Designing a minibinder against a cyanobacterial phosphatase-like domain

The target is the beta-lactamase hydrolase-like protein phosphatase-like domain-containing protein from Cyanophyceae.

Target sequence: MSLSIRNISDLISVAGQPDPNQFESLASQGFRSVINLRPYAEPGATAEDQHRIESLGLPYVHLPITYSEITPSVIDSAVQQVHSLPKPLLIYCKSSLRAILLSLFYEITYQYQTSRASAAK

Starting binder: MTEEERKKLEKKLREFAKIYQKAVRDDGSEDDYDYVLEWLRFIRDYRGNDPVVDFLYDLLKEDRQ

In silico complex, binder last:
């Protein structure tokens, strides 16, 4: 079963939860880092993903985000983590929806809004 | 931002909305869609008068109806 990866930009792609056997293809596709947005308490989430990803030589960041705990400060912190990691970056969660939103806020923050914030003065 | 840059951004946001809507159909639910609107509302409140966030919020809210 292939992993459905959605390209948000040249730097950021998103996916739903990979099966254990799908992680090997991430390195061959050129990804340089991975973010997992799933809290470990979420059904179907597993900390074993970290070992699988790191054994491929890819940096892994666990950045748990739940819909019920979202605040502006949580979003800002997550966007900074996305910025700090080597690209191309894969962000995943259960169904990619959280990853899609995070990637959009990153794009807005770093690719479209920096000059607008400066101009507002 | 120039008018050309604004048009490119709006086009990208519409493409983003299509990606999001397909993901909801494939793997999400109506409850997941409501959570996304809450995310955008939080970001709008944080960023204030940001027309990019307002545009995306309106686009996704409109499409839900």
């Amino acid at each position: 079963m292939s992993l459905s990866i959605r390209n948000i930009s040249d730097l950021i792609s998103v996916a739903g939860q990979p099966d254990p056997n799908q992680f090997e293809s991430l390195a061959s596709q050129g990804f340089r880092s991975v973010i997992n947005l799933r809290p470990y308490a979420e059904p179907g989430a597993t900390a074993e993903d970290q070992h699988r990803i790191e054994s491929l030589g890819l940096p892994y960041v666990h950045l748990p985000i739940t819909y019920s705990e979202i605040t502006p400060s949580v979003i800002d912190s997550a966007v900074q983590q996305v910025h700090s990691l080597p690209k191309p970056l894969l962000i995943y969660c259960k169904s990619s929806l959280r990853a899609i939103l995070l990637s959009l806020f990153y794009e807005i923050t770093y690719q479209y809004q920096t000059s607008r914030a400066s101009a507002a003065k | 931002m120039t008018e050309e840059e604004r048009k490119k951004l709006e086009k990208k946001l519409r493409e983003f909305a299509k990606i999001y809507q397909k993901a909801v159909r494939d793997d999400g639910s109506e409850d997941d869609y409501d959570y996304v609107l809450e995310w955008l509302r939080f970001i709008r409140d944080y960023r204030g008068n940001d027309p990019v966030v307002d545009f995306l919020y309106d686009l996704l809210k409109e499409d839900r109806q």

All structures and outcomes here are model predictions, and none comes from an experiment.

What happens when the starting binder takes the changes K12F/D50Q/L56D? Predicted binding is weaker, and the mutant has no reliable pose. Lys12 and Asp50 only graze the target, but Leu56, in the third helix, rests against the target's Leu104. A charge on that nonpolar surface is a plausible cost, though the three changes cannot be separated. The starting design remains the parent sequence.

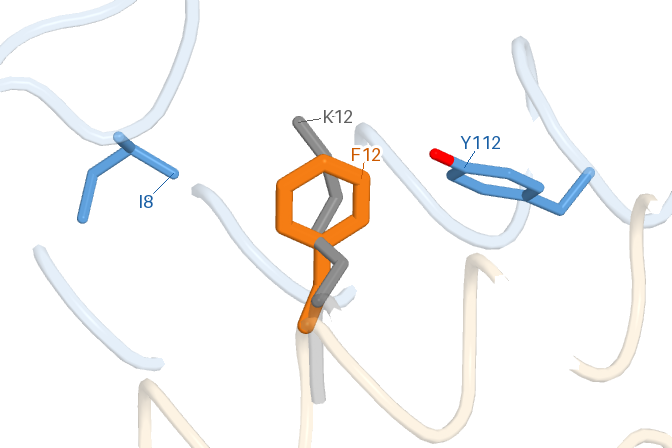
K12F, overlaid on the earlier design's pose, with the old side chain in gray, the new one in orange and the target's Ile8 and Tyr112 in blue. These views use one predicted model apiece and draw its polar contacts as dashes; the text goes by what most predictions agree on, which may be fewer bonds.

How does W39I/V53L/Y57F compare? Predicted affinity is about the same. In the second helix, Trp39 spreads across the target's Ile65, Tyr67, Ile70, Ile75, Leu101 and Phe105, while the smaller isoleucine keeps only Ile70 and Leu101. Leu53 reaches the target's Phe105, which valine did not, and position 57 stays out of contact. Losses and gains may cancel, and the parent sequence stays.

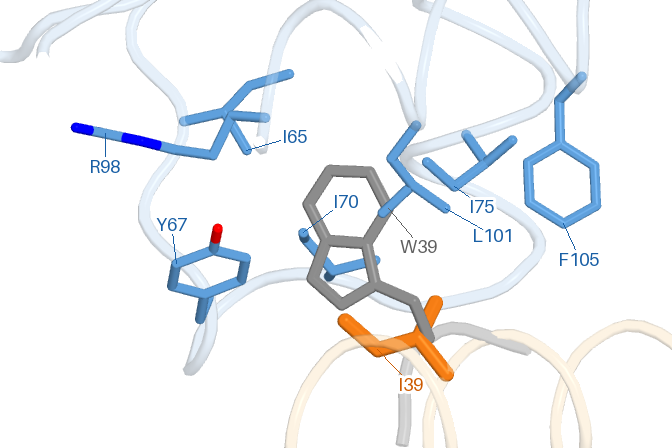
W39I with the target's Ile65, Tyr67, Ile70, Ile75, Arg98, Leu101 and Phe105.

And Y20F/R47E/V53L, with one change in each helix? This mutant is predicted to bind better and becomes the parent sequence. Phe20 keeps tyrosine's contacts with the target's Leu97 and Ile100, without bringing a hydroxyl to those greasy side chains. Leu53 again finds the target's Phe105. Glu47 gives up arginine's hydrogen bonds to the target's Thr109 and Gln113, so the gain probably comes from better nonpolar packing, though no change is isolated.

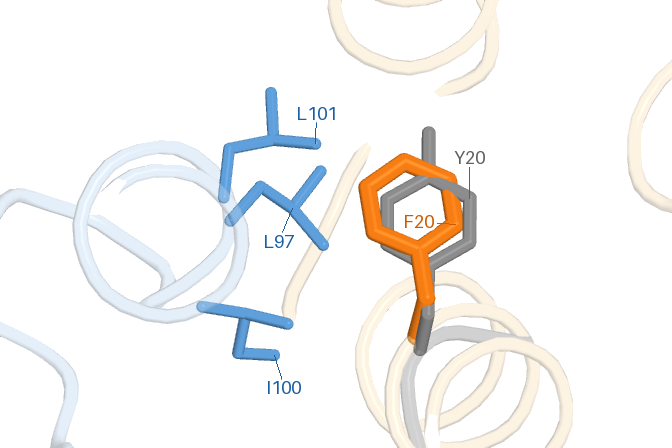
Y20F beside the target's Leu97, Ile100 and Leu101.

What do you expect from F16L/A23L/L40Q? Predicted affinity falls sharply, no dependable pose emerges, and the mutant is dropped. In the parent sequence, Phe16 covers the target's Ile100, Leu101 and Leu104, Ala23 sits against its Arg6, and Leu40 brushes its Phe105. Shrinking the ring, crowding the alanine's place or adding a polar amide near a hydrophobic surface could each do harm.

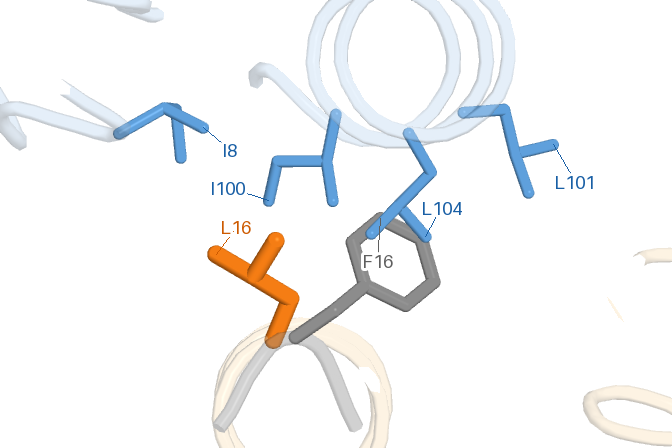
F16L among the target's Ile8, Ile100, Leu101 and Leu104.

Where does A23L/D27V/V36I/W39F land? It is far inferior by the score, cannot be placed with confidence, and is set aside. Asp27 had touched the target's Ser95, while Val36 and Trp39 shared the patch around its Leu101. Since position 39 has already accepted a smaller residue, lost size there is an unconvincing explanation. A23L is common to this mutant and the previous one, suggesting, without proof, that there is little room beside the target's Arg6.

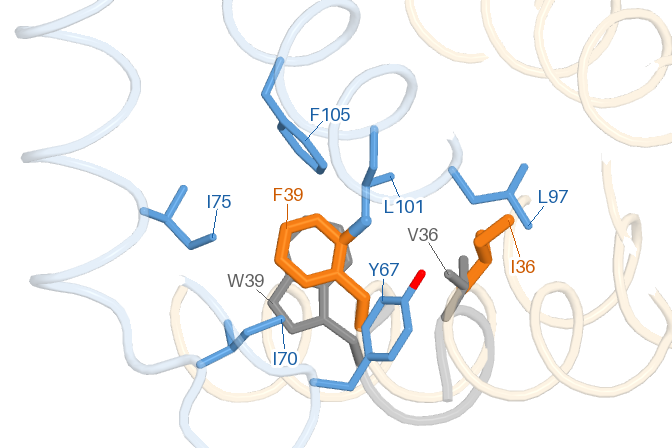
W39F and V36I with the target's Tyr67, Ile70, Ile75, Leu97, Leu101 and Phe105.

What about D50N alone, in the loop between the second and third helices? Predicted binding is essentially unchanged. Neither aspartate nor asparagine holds a lasting contact with the target here, so the charge seems to matter little in this setting. The parent sequence keeps Asp50.

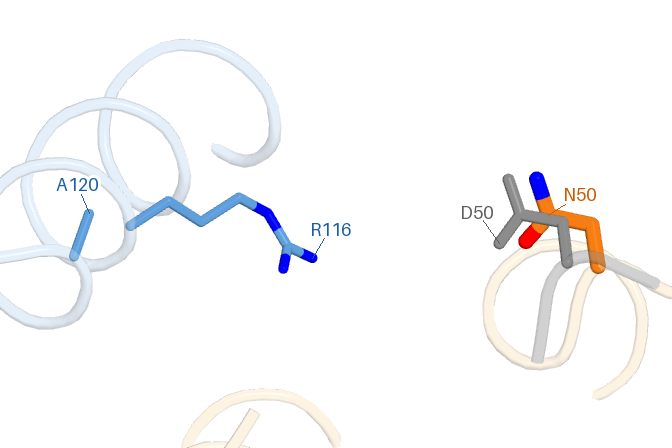
D50N near the target's Arg116 and Ala120.

How does the binder respond to D32E/Y35E/D63A? Predicted affinity rises, and all three changes are carried forward. Asp32 already lay against the target's Tyr67 and Leu97. Glutamate, one carbon longer, keeps those contacts and adds hydrogen bonds to Tyr67 and Ser95, so reach is a likely contributor. Glu35 leans on the target's Tyr67 as tyrosine did, and position 63 stays away from the interface. Elsewhere, Glu47 gains a salt bridge to the target's Arg116.

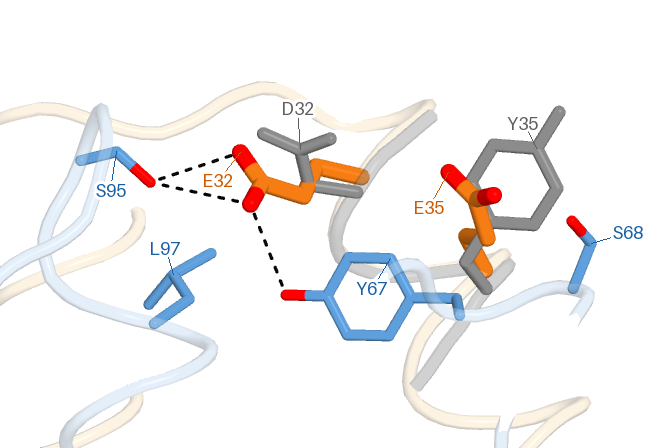
D32E and Y35E with the target's Tyr67, Ser68, Ser95 and Leu97.

What does K8R/K22D/W39I do on this background? Predicted affinity holds roughly level, so the parent sequence stands. Arg8 loses lysine's faint contact with the target's Tyr112, and Asp22, despite its complementary charge, only skims the target's Arg6. Ile39 gives up the target's Ile75 and Phe105, keeps Ile70 and Leu101, and adds Tyr67. The binder's Ile43 now meets Phe105, perhaps covering for the missing ring.

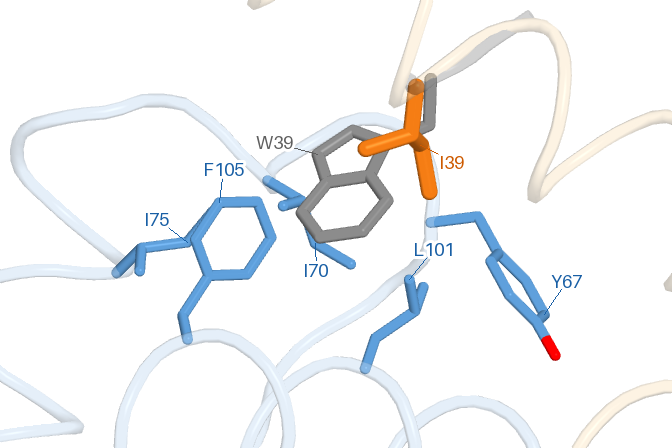
W39I against the target's Tyr67, Ile70, Ile75, Leu101 and Phe105.

How about K12A/Q21I/D50N? The mutant is predicted to bind about as well as the parent sequence and is not adopted. Ala12 touches the target's Tyr112 just as lysine did, suggesting that a methyl group is enough. Position 21 makes no steady contact either way. Asn50 forms a hydrogen bond to the backbone of the target's Arg116, with no evident net benefit.

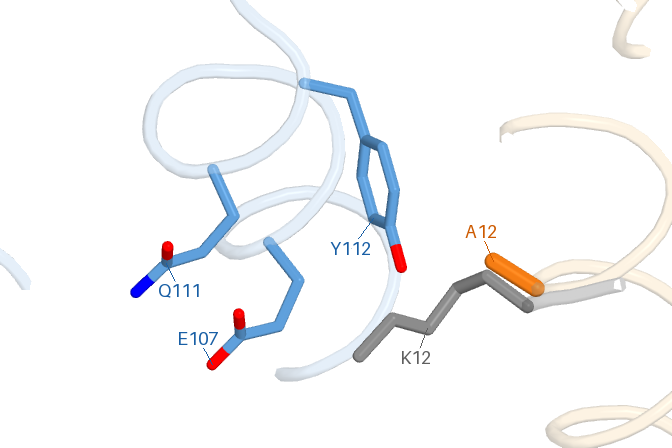
K12A near the target's Glu107, Gln111 and Tyr112.

What follows from L9N/K12A/L13A/W39I, where every side chain gets smaller or more polar? Predicted binding is stronger, and this becomes the parent sequence. Positions 9 and 13 let go of the target's Tyr112 and Leu104, while Ala12 stays on Tyr112 and Ile39 sits among Tyr67, Ile70 and Leu101. Meanwhile the binder's Phe16 gains Tyr112, and its Phe20 and Leu40 gain Leu101. Trimming may let the helices settle more snugly. K12A and W39I have both appeared in neutral mutants, so the benefit may need the other changes or the whole combination.

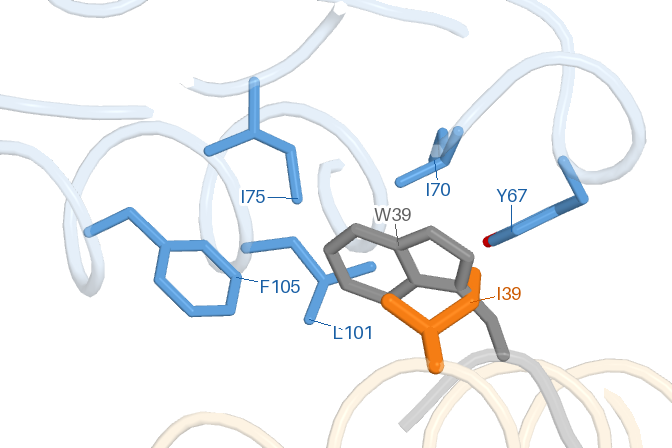
W39I surrounded by the target's Tyr67, Ile70, Ile75, Leu101 and Phe105.

What is the effect of I19Y, in the first helix? Predicted binding is much weaker, with no trustworthy pose, so isoleucine stays. Ile19 nestles against the target's Ile8, on a strand, and Ile100, on a helix. This single change shows that the position is sensitive, presumably because a long ring with a polar tip fits poorly where a compact, branched side chain sat.

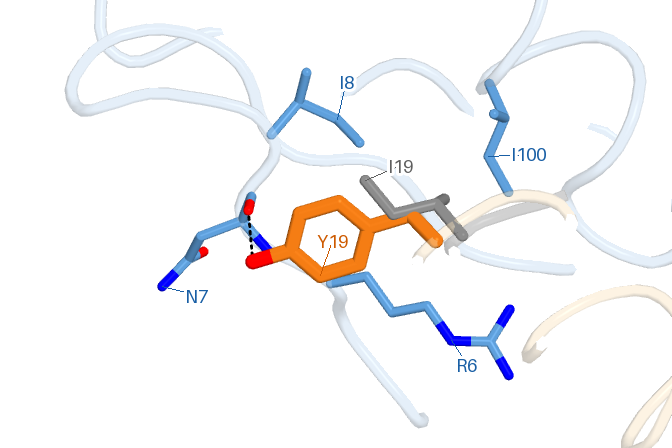
I19Y with the target's Arg6, Asn7, Ile8 and Ile100.

And if the changes are I19L/Y46I/D58E? This mutant is predicted to bind far worse, lacks a convincing pose, and is discarded. Leucine matches isoleucine in size but branches differently, so the target's Ile8 and Ile100 may demand a particular shape. However, Y46I also removes a ring from the target's Pro72, and aromatic rings pack well on proline. Either could be responsible, whereas Asp58 had no regular contact to lose.

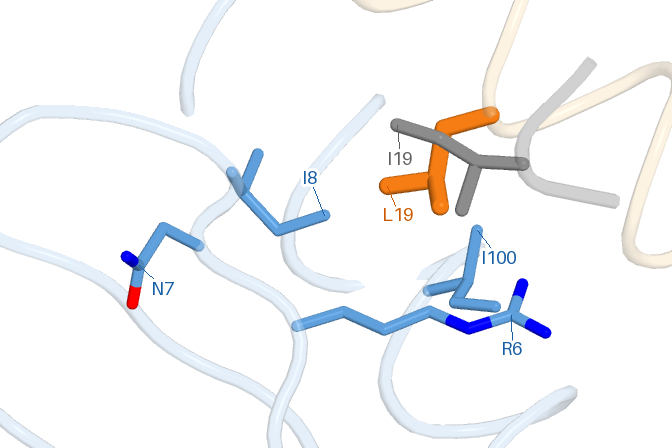
I19L beside the target's Arg6, Asn7, Ile8 and Ile100.

How does A12K/E32D/E35H fare? Predicted affinity falls, and the parent sequence is retained. Lys12 makes a salt bridge with the target's Glu107, but both it and the binder's Phe16 are now off Tyr112. His35 preserves the contact with the target's Tyr67. The shorter Asp32 holds only the target's Leu97, losing the hydrogen bonds to Tyr67 and Ser95. The new salt bridge apparently cannot repay these losses.

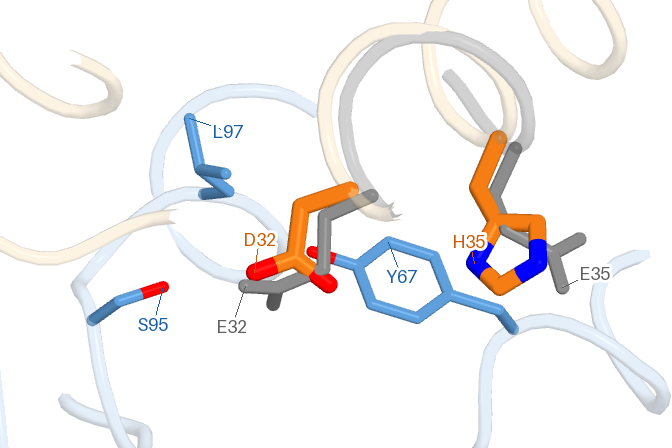
E32D and E35H with the target's Tyr67, Ser95 and Leu97.

What would you predict for E35M/L40H/L56I? It is markedly inferior by the score, yields no credible pose, and is left behind. The original residues lie on the target's Tyr67, Leu101 and Leu104, respectively. Position 35 has kept its contact as tyrosine, glutamate and histidine, so suspicion falls more on the leucines. Histidine brings polarity to a hydrophobic surface, and isoleucine moves the branch point closer to the backbone.

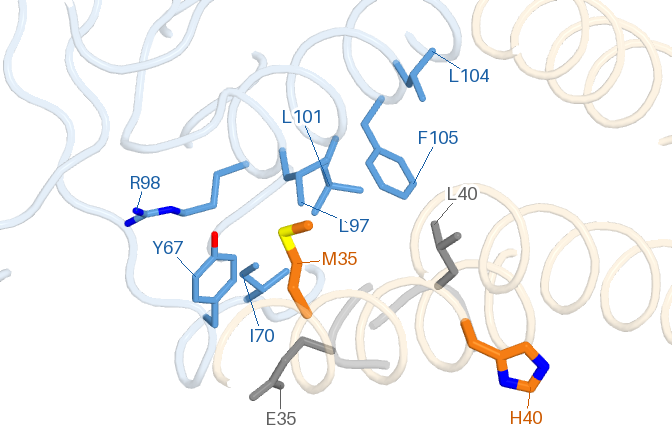
E35M and L40H with the target's Tyr67, Ile70, Leu97, Arg98, Leu101, Leu104 and Phe105.

What comes of A12G/E32D/E47Q/D50Y? Predicted binding is weaker, and none of the changes is kept. Tyr50 extends the loop's contact from the target's Ile108 to Thr114 and Arg116, hydrogen bonding to the arginine, and Gln47 removes a negative charge near the target's Asp76. Yet Gly12 scarcely reaches the target's Tyr112 and may loosen the helix, while Asp32 again loses its hydrogen bonds. Both reversions to Asp32 accompany a decline, which supports glutamate without isolating its effect.

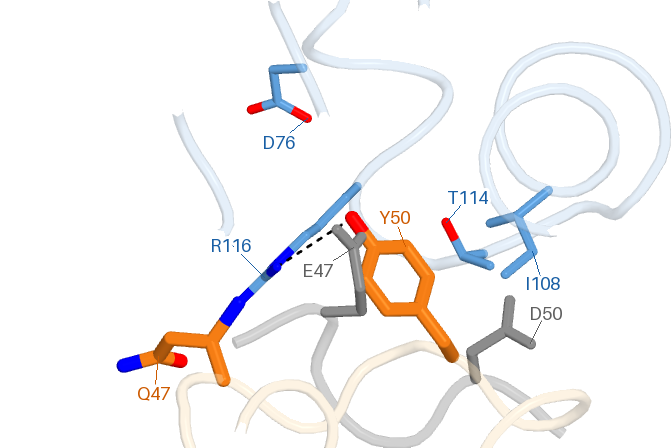
D50Y and E47Q near the target's Asp76, Ile108, Thr114 and Arg116.

What does V52I do, near the start of the third helix? Predicted affinity rises, and the mutant becomes the parent sequence. Valine touched only the target's Tyr112, whereas isoleucine also reaches Ile108 and Thr114. The binder's Phe16 loses Tyr112, but the trade is favorable. The gain belongs to this one change, whose extra carbon probably fills spare room.

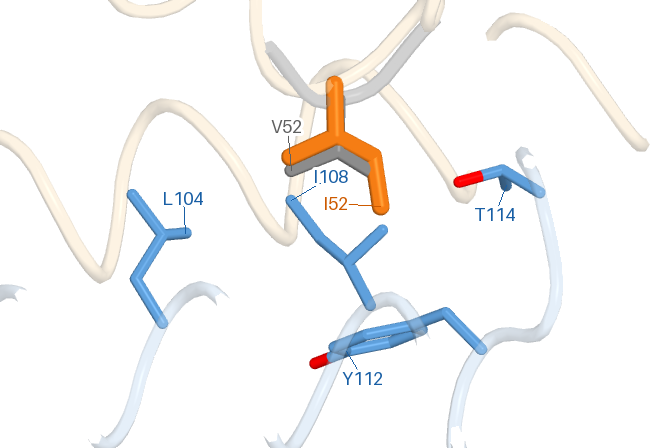
V52I with the target's Leu104, Ile108, Tyr112 and Thr114.

Where does N9D/V24N/E35D/Y46V leave the design? Predicted binding is far weaker, no pose is well supported, and the parent sequence stays. Asn9 had only brushed the target's Thr114, but Val24 lay on its Leu97, Glu35 on Tyr67 and Tyr46 on Pro72. The mutant offers a polar amide to a leucine, shortens position 35 and again removes the ring at 46. Any of these could contribute.

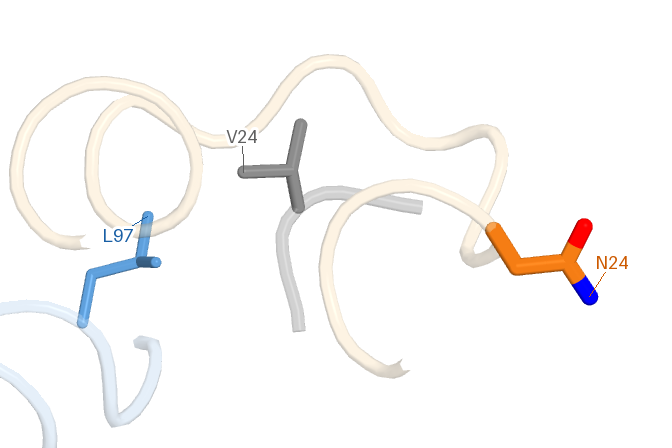
V24N, overlaid on the earlier design's pose, beside the target's Leu97.

How does I52L compare, with the same atoms differently arranged? It is predicted to bind worse, so isoleucine is kept. Leucine holds the target's Ile108 and Tyr112 but misses Thr114, and the binder's Asp50 and Pro51 also lose their hydrogen bond and packing with that threonine. Position 52 seems to need both isoleucine's length, which valine lacks, and its branching near the backbone, which leucine lacks.

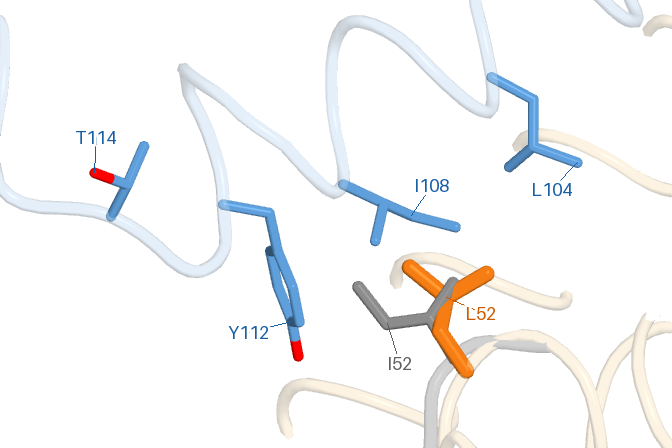
I52L with the target's Leu104, Ile108, Tyr112 and Thr114.

The best design overall is therefore the one completed by V52I. It carries L9N/K12A/L13A/Y20F/D32E/Y35E/W39I/R47E/V52I/V53L/D63A, has a confidently modelled interface, and is predicted to bind far better than the starting design.

Final binder: MTEEERKKNEKAAREFAKIFQKAVRDDGSEDEYDEVLEILRFIRDYEGNDPILDFLYDLLKEARQ

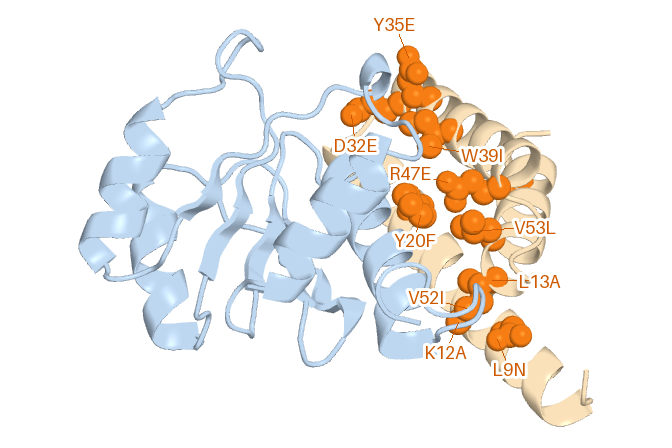
The whole final complex, with the target in pale blue, the binder in pale orange and side chains that differ from the start as orange spheres.

So what does this target want? The predictions favor a well-fitted nonpolar face. From the binder's first helix, Phe16, Ile19, Phe20 and Val24 cover the target's Ile8 and the helical surface from Leu97 to Leu104. From the second, Ile39 and Ile43 meet the target's Tyr67, Ile70, Ile75, Leu101 and Phe105, with the rings of Phe42 and Tyr46 on Pro72. From the third, Ile52, Leu53 and Leu56 cover the target's Leu104, Phe105, Ile108, Tyr112 and Thr114. The single changes give the firmest evidence, favoring isoleucine at both 19 and 52.

Around that face, the predictions favor polar groups that reach a partner: Glu32 for the target's Tyr67 and Ser95, Asp26 and Asp27 for its Arg6, and Asp50 for its Thr114 and the backbone of Ser115. Alanine suits positions 12 and 23, and tryptophan is unnecessary at 39. Tyrosine at 19 and leucine at 52 are disfavored. With less certainty, since these changes came in groups, so are bulk at 23, a shorter acid at 32, loss of the rings at 16 and 46, and polar or charged side chains at 24, 40 and 56.